# Designing an antibody against a bacterial ABM domain-containing protein

The target was an ABM domain-containing protein from bacteria: MILVTGSAIARQDSIDEVRRLSLEHVQRSRAEPGCISHAVHVDCENPLKFVFIEQWADRAALLAHFAVPASRGFARALQALVSEPTTLEVYDAARMTGL

The starting antibody Fv, numbered sequentially along its heavy (H:) and light (L:) chains, was: VH: QVQLQESGAELVRPGASVKLSCKASGYTFTDYEMNWVKQRPGQGLEWIGNIVDIYGVTNYNQKFKDKATLTVDKSSNTAYIQLSSPTSEDSAVYYCTRYIGKYTYWGQGTTLTVSA VL: DIQLTQSPALMSASPGEKVTMTCSASSSVVSVYWYQQKPRSSPKPWIYLTSNLDSGVPARFSGSGSGTSYSLTISSMEAEDAATYYCQQSFFLPLTFGGGTKLELK

The two are predicted to dock like this:
Amino acid sequence: MILVTGSAIARQDSIDEVRRLSLEHVQRSRAEPGCISHAVHVDCENPLKFVFIEQWADRAALLAHFAVPASRGFARALQALVSEPTTLEVYDAARMTGL
Amino acid sequence: QVQLQESGAELVRPGASVKLSCKASGYTFTDYEMNWVKQRPGQGLEWIGNIVDIYGVTNYNQKFKDKATLTVDKSSNTAYIQLSSPTSEDSAVYYCTRYIGKYTYWGQGTTLTVSA
Amino acid sequence: DIQLTQSPALMSASPGEKVTMTCSASSSVVSVYWYQQKPRSSPKPWIYLTSNLDSGVPARFSGSGSGTSYSLTISSMEAEDAATYYCQQSFFLPLTFGGGTKLELK
Repeated sequence: MILVTGSAIARQDSIDEVRRLSLEHVQRSRAEPGCISHAVHVDCENPLKFVFIEQWADRAALLAHFAVPASRGFARALQALVSEPTTLEVYDAARMTGL
Repeated sequence: QVQLQESGAELVRPGASVKLSCKASGYTFTDYEMNWVKQRPGQGLEWIGNIVDIYGVTNYNQKFKDKATLTVDKSSNTAYIQLSSPTSEDSAVYYCTRYIGKYTYWGQGTTLTVSA
Repeated sequence: DIQLTQSPALMSASPGEKVTMTCSASSSVVSVYWYQQKPRSSPKPWIYLTSNLDSGVPARFSGSGSGTSYSLTISSMEAEDAATYYCQQSFFLPLTFGGGTKLELK
């Protein structure tokens, strides 16, 4: 299972557009083959900070997601709306049991 | 079949604005991004910028922000790059390129020569 | 900006030799693309998404890597493989290319 975390810090004047594009992106992505979950959140301590949390079945599913034209377009559009570079971290992860 | 047809070679004098074109066929122009790439003689490749039609967004490499203006004409499936105040450093081959799904497609290139 | 450093800048190989060239990123990228360019020609798409051969690319070519380290390998050099090879990352803006590896026939 692949875990992805990402963040975007909107400019003050772009908050609504970042929210709109992010919601469209995550909702579209949930229908993709191998998407386990894809959600966007606002940081309670920084209302400009959007946090993406994603789970993908395998590396092939994640790479296919990055090739989707609308997903590429979202990543491009987001860069014009943030006050600093976006982040993306990818983990090979497994659910722990017995804790 | 995806095709990107670029305009013919240009010879311009310094300071004379020039506009190069890239006509696209074989796909839905508005669903994808169109990129422009510069290659000076004997040099590597530099990304100039792109237009992402689905979101109406234009992105520029900071190096080219004040040099290049990217536009599209959706009715003719044609992308344009306009170069302001050309100098000899703008003499290069200019490529249009795009990603369609997992594949990359390139035009044949347009040679721009800025006379000294 | 993510800098891509290709190594070596210039190399030679005899027919039948194994060739390996590298592309190193200044920070983690999702994947890289590879292009082959011959003189007086546009760059040709060669390898997409790190390891997938583009249409018409001979099976002697392969790509691998992840994170900041990527490579292109030719299992057995042929004369037609002499060209300049560029890597590119296309996920983070600005899109960036490596400086190229010029491969010559020895």

All structures and outcomes here were predicted by a model, and none was tested experimentally.

## The first loop of each chain

The first mutant, L:V30Y, replaced a CDR-L1 valine that rested against target Phe66. Computed binding fell sharply from that of the starting design. The model could not place the mutant confidently, suggesting that this version of the interface did not readily accommodate the larger ring.

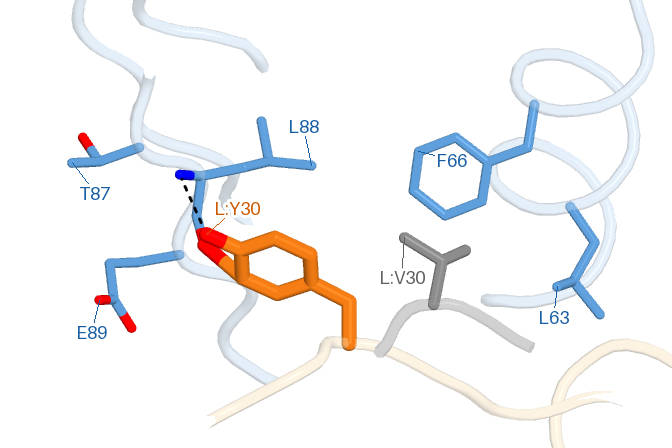
L:V30Y near target Phe66 and Leu88, with the old side chain gray, the new one orange and target residues blue. These views use one predicted model apiece and draw its polar contacts as dashes; a bond that most other predictions lack is treated as absent in the text.

In CDR-H1, H:D31V changed an aspartate that only grazed target Pro69. This mutant was less likely to bind, by the model. No reliable pose emerged, and so faint an original contact did not explain the drop.

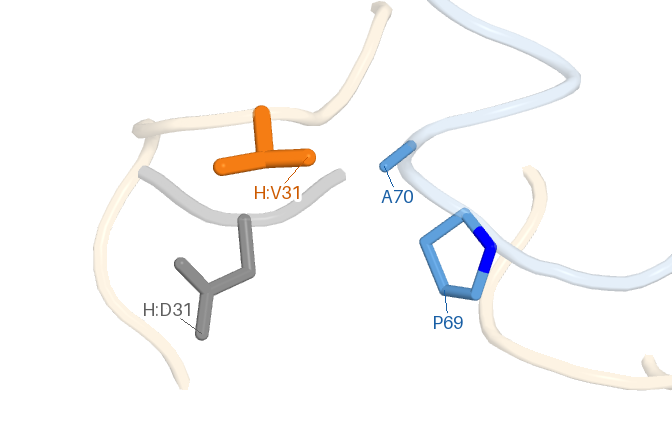
H:D31V beside target Pro69 and Ala70.

## CDR-H2 and CDR-L3 along the target's helix

H:Y55W altered a well-connected residue. The tyrosine lay against target Leu21, Gly73, Phe74 and Ala77, and hydrogen-bonded to Arg28 and the backbone of Ala70. By the score, the mutant was far inferior. Its pose was uncertain. Tryptophan is bulkier and lacks the hydroxyl, so it probably fitted this niche poorly.

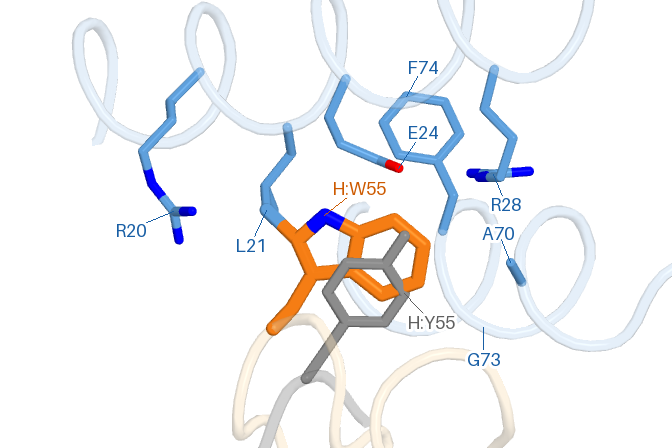
H:Y55W among target Leu21, Arg28, Ala70, Gly73 and Phe74.

L:L93R put a positive charge in CDR-L3, where leucine had leaned on target Arg76 and Gln79. Computed binding dropped steeply. The model settled on no pose, and repulsion from Arg76 was one plausible cause.

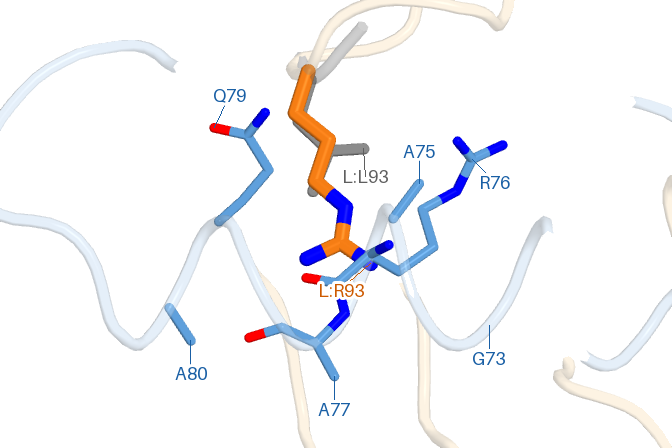
L:L93R overlaid on the earlier design's pose, near target Arg76 and Gln79.

L:L93Y swapped the same leucine for an uncharged ring. The mutant scored as inferior to the running best, still the starting design. It too lacked a dependable pose, hinting that leucine's compact, nonpolar shape mattered as well as its neutrality.

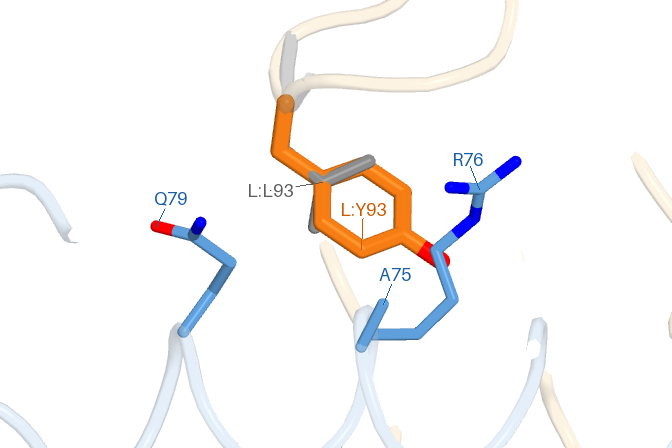
L:L93Y overlaid on the earlier design's pose, beside target Arg76 and Gln79.

H:Y55M put flexible methionine in tyrosine's niche between target Leu21 and Phe74. The model judged it much less likely to bind, and could not position it with confidence. Taken with the tryptophan result, this suggested that a hydrophobic side chain was not enough without tyrosine's particular shape or hydroxyl.

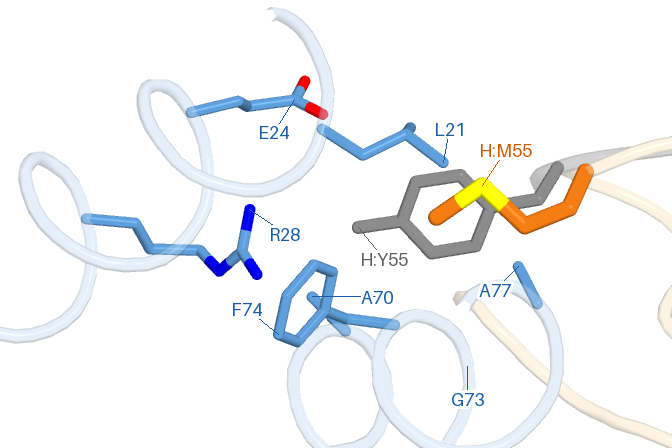
H:Y55M among target Leu21, Arg28, Gly73, Phe74 and Ala77.

## The light chain around target Phe66 and Arg72

L:F91I shrank a CDR-L3 phenylalanine that touched target Phe66 and Leu88 and hydrogen-bonded through its backbone to Arg76. Computed binding went up, and the mutant became the running best. Isoleucine kept the Phe66 contact and the backbone bond, while neighboring L:Phe92 took over at Leu88. L:Thr50 gained a hydrogen bond to target Arg59, and H:Tyr55 lost its bond to Arg28. The smaller side chain may have let the antibody settle differently.

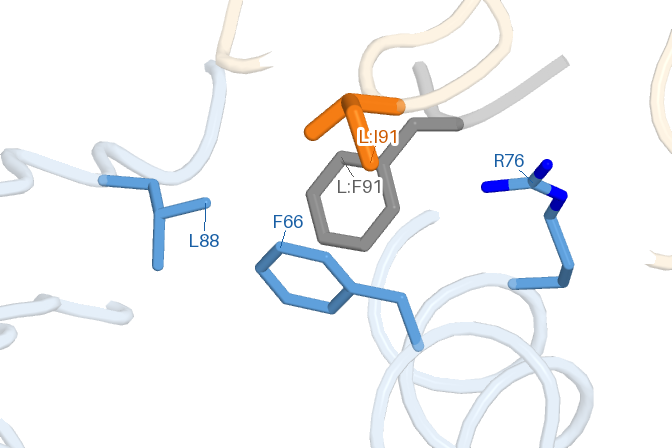
L:F91I with target Phe66, Arg76 and Leu88.

Next door, L:S90D replaced a serine that now hydrogen-bonded to target Arg72 and, through its backbone, to Arg76. The result was superior by the score, so this mutation was carried forward too. Aspartate preserved the backbone bond and formed a salt bridge with Arg72. Pairing opposite charges probably outweighed the loss of the bond between L:Thr50 and target Arg59.

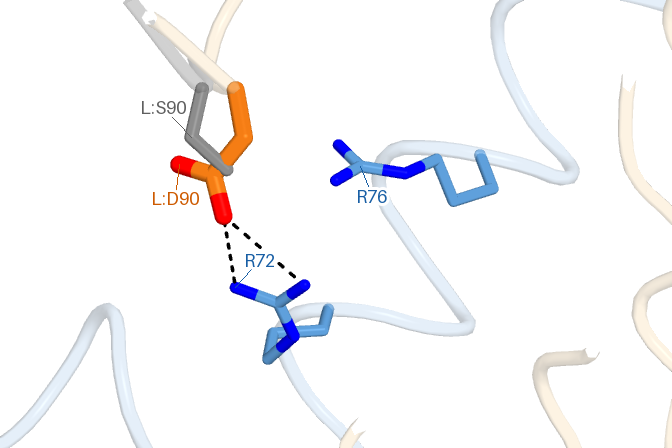
L:S90D with target Arg72 and Arg76.

One mutant combined H:V57T/L:V30F/L:I91L. H:Val57 had covered target Ala77 and Ala80, L:Val30 and L:Ile91 had both touched Phe66, and the backbone of L:Val30 had bonded to Arg59. Computed binding was essentially unchanged, and the running best stood. Threonine kept both alanine contacts, and phenylalanine spanned Phe66, Leu88 and Val90. Leucine left Phe66 and merely brushed Arg76 and Leu88. Gains and losses may have cancelled.

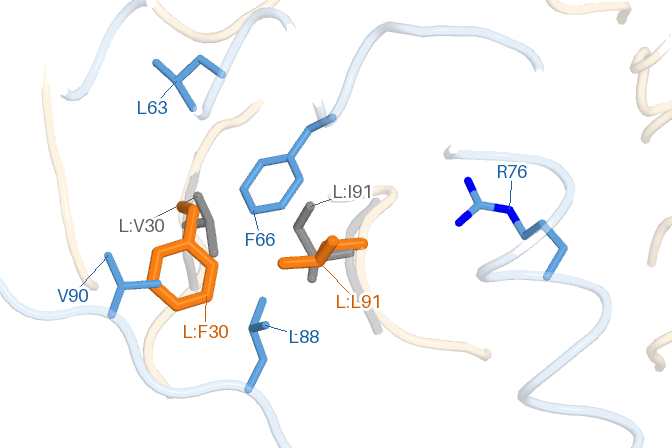
L:V30F and L:I91L near target Phe66, Arg76, Leu88 and Val90.

L:V30F was then made alone, removing the valine that met target Phe66 and Arg59. By the model, it was less likely to bind than the running best. Yet phenylalanine retained both interactions and added Leu88 and Val90, so the contacts did not account for the decline. Its companions in the triple mutant had apparently offset a cost.

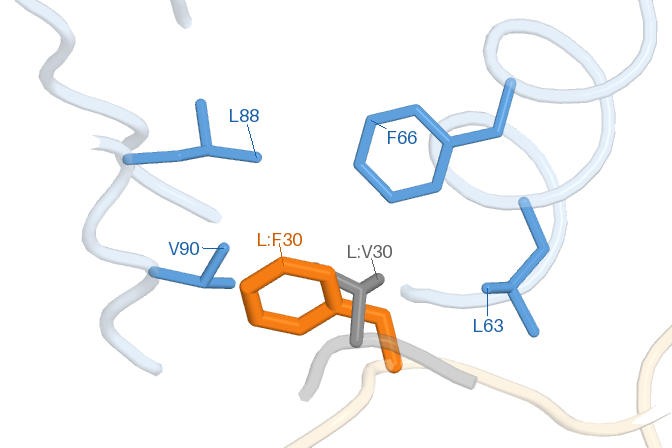
L:V30F against target Phe66, Leu88 and Val90.

## The heavy chain around target Pro69 and Arg76

H:D31F put an aromatic ring in place of the aspartate that skimmed target Pro69. The score rated it about equal to the running best, and it was not kept. The ring found no lasting partner on the target, which probably explained its small effect, although L:Thr50 regained its bond to target Arg59.

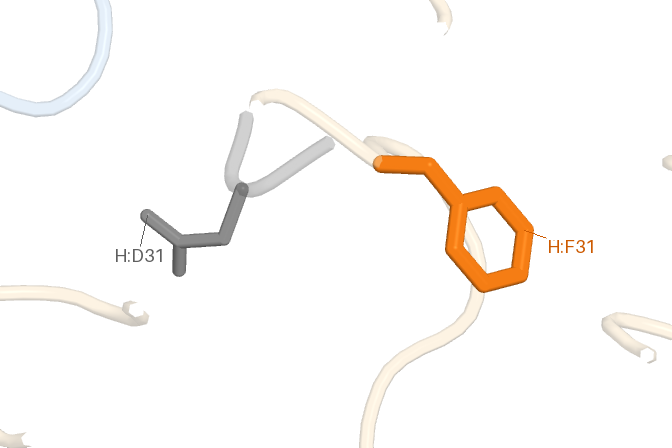
H:D31F, with the old binder overlaid on the new pose and no target residue close enough to draw.

In CDR-H3, H:G101E added a side chain where glycine had lightly touched target Ala67 and Pro69. The model found this mutant more likely to bind, making it the running best. Glutamate only grazed Pro69, so direct contacts did not explain the gain. A less flexible loop, or general attraction to this arginine-rich surface, might have contributed.

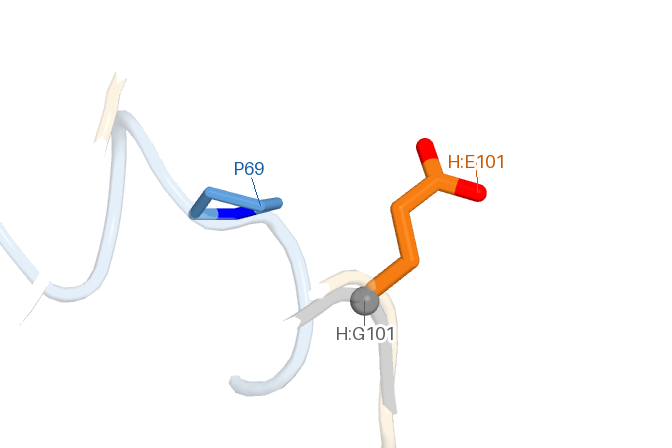
H:G101E near target Pro69.

H:D31V was tried again on the updated design, where the aspartate still sat at the fringe of target Pro69. This time computed binding held roughly level, and the running best stayed. Valine rested against Pro69 to no evident benefit. The contrast with its earlier result suggested that its effect depended on the rest of the antibody.

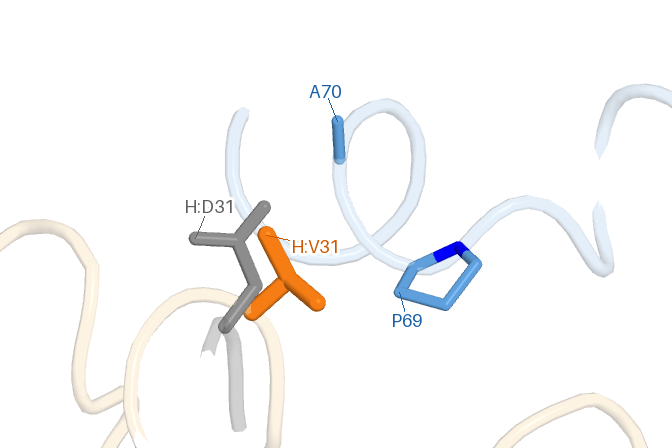
H:D31V next to target Pro69 and Ala70.

H:N50P changed a CDR-H2 asparagine in marginal contact with target Arg76. Computed binding went down. Proline sat more closely against Arg76, but the framework residue L:Gly65 lost a backbone hydrogen bond to target Arg59. Proline's rigid backbone may have shifted how the antibody sat.

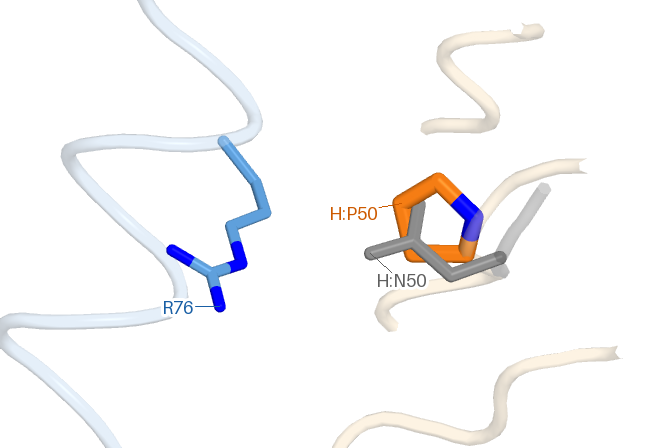
H:N50P beside target Arg76.

H:E33F removed a CDR-H1 glutamate that made salt bridges to target Arg72 and Arg76 and also lay against Arg76. The mutant was far inferior by the score. No trustworthy pose was found, most likely because a neutral ring could not balance the two arginines.

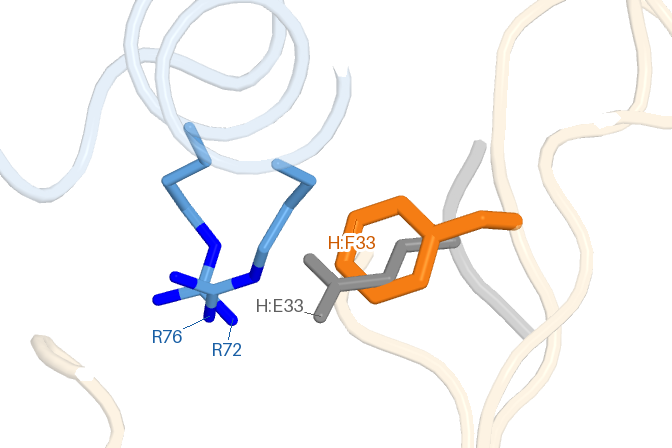
H:E33F overlaid on the earlier design's pose, with target Arg72 and Arg76.

H:E33Q/H:K102W/L:L93Y changed that bridging glutamate, a lysine that brushed target Ala67, and the leucine against Arg76 and Gln79. By the model, the combination was much less likely to bind. Its placement was unresolved, and no single mutation could be blamed. However, glutamine cannot form the salt bridges, and L:L93Y had already lowered the score on its own.

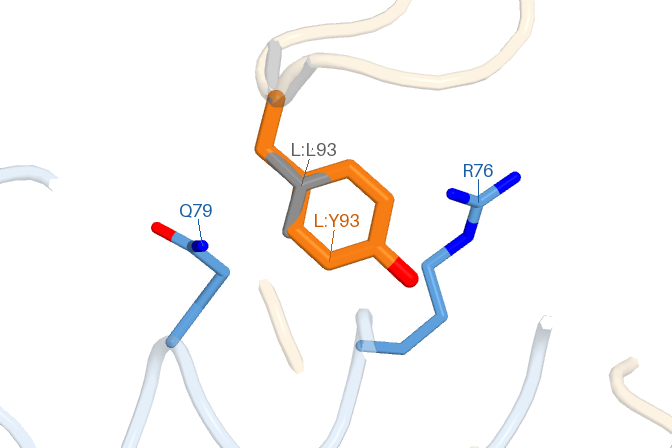
L:L93Y from the triple mutant, overlaid on the earlier design's pose near target Arg76 and Gln79.

## The light chain near target Leu63 and Val90

L:V30Y/L:S31T/L:T50V altered CDR-L1 and CDR-L2 together. L:Val30 had touched target Phe66 and bonded through its backbone to Arg59, while L:Ser31 and L:Thr50 had only skimmed Leu63 and Arg59, respectively. Computed binding rose, and all three mutations were kept. Tyrosine gave up valine's contacts and lay on Leu88 and Val90 of the target's strand. L:Thr31 lightly touched Leu63, as did L:Val50, which also grazed Arg59. Because L:V30Y alone had sharply lowered the starting design's score, the ring probably needed its new neighbors or the earlier mutations. None of the three could be credited separately.

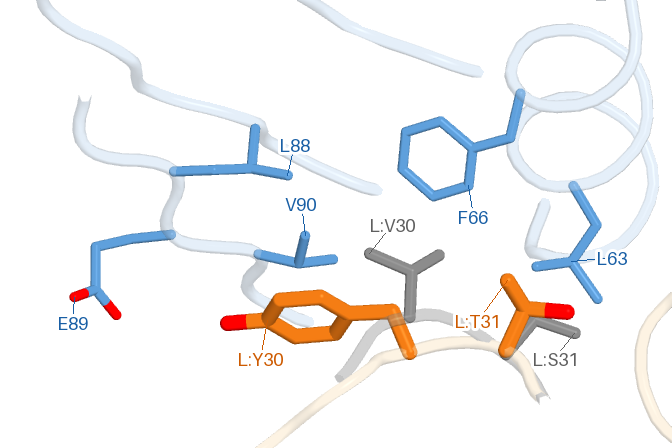
L:V30Y and L:S31T near target Leu63, Phe66, Leu88 and Val90.

## The whole interface

That mutant was the best overall, carrying H:G101E/L:V30Y/L:S31T/L:T50V/L:S90D/L:F91I. It was far superior to the start by the score, although the model was only moderately confident of its interface.

Its sequence was: VH: QVQLQESGAELVRPGASVKLSCKASGYTFTDYEMNWVKQRPGQGLEWIGNIVDIYGVTNYNQKFKDKATLTVDKSSNTAYIQLSSPTSEDSAVYYCTRYIEKYTYWGQGTTLTVSA VL: DIQLTQSPALMSASPGEKVTMTCSASSSVYTVYWYQQKPRSSPKPWIYLVSNLDSGVPARFSGSGSGTSYSLTISSMEAEDAATYYCQQDIFLPLTFGGGTKLELK

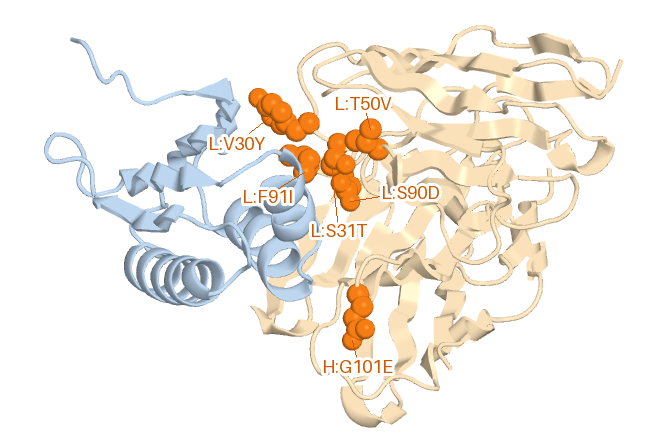
The final complex, with the target pale blue, the binder pale orange and the side chains that differ from the start as orange spheres.

Above all, the predictions favored negative charge facing target Arg72 and Arg76, with H:Glu33 bridging both and L:Asp90 pairing with Arg72. They also favored tyrosine at H:55 against target Leu21, Gly73, Phe74 and Ala77, compact isoleucine at L:91 against Phe66, and leucine at L:93 against Arg76 and Gln79.

Around these, H:Val52 and H:Val57 covered the helix from target Gly73 to Ala80, H:Tyr99 lay along Ala67, Pro69 and Arg72, and L:Leu49 met Leu63 and Ala67. The rings of L:Tyr30 and L:Phe92 covered the strand around target Leu88. Glutamate was preferred to glycine at H:101, for unclear reasons.

The predictions argued against removing the charge at H:33, replacing H:Tyr55 with tryptophan or methionine, placing arginine or tyrosine at L:93, and putting proline at H:50. Hydrophobic side chains at H:31 brought no gain, and a ring at L:30 appeared in an improved design only alongside other changes.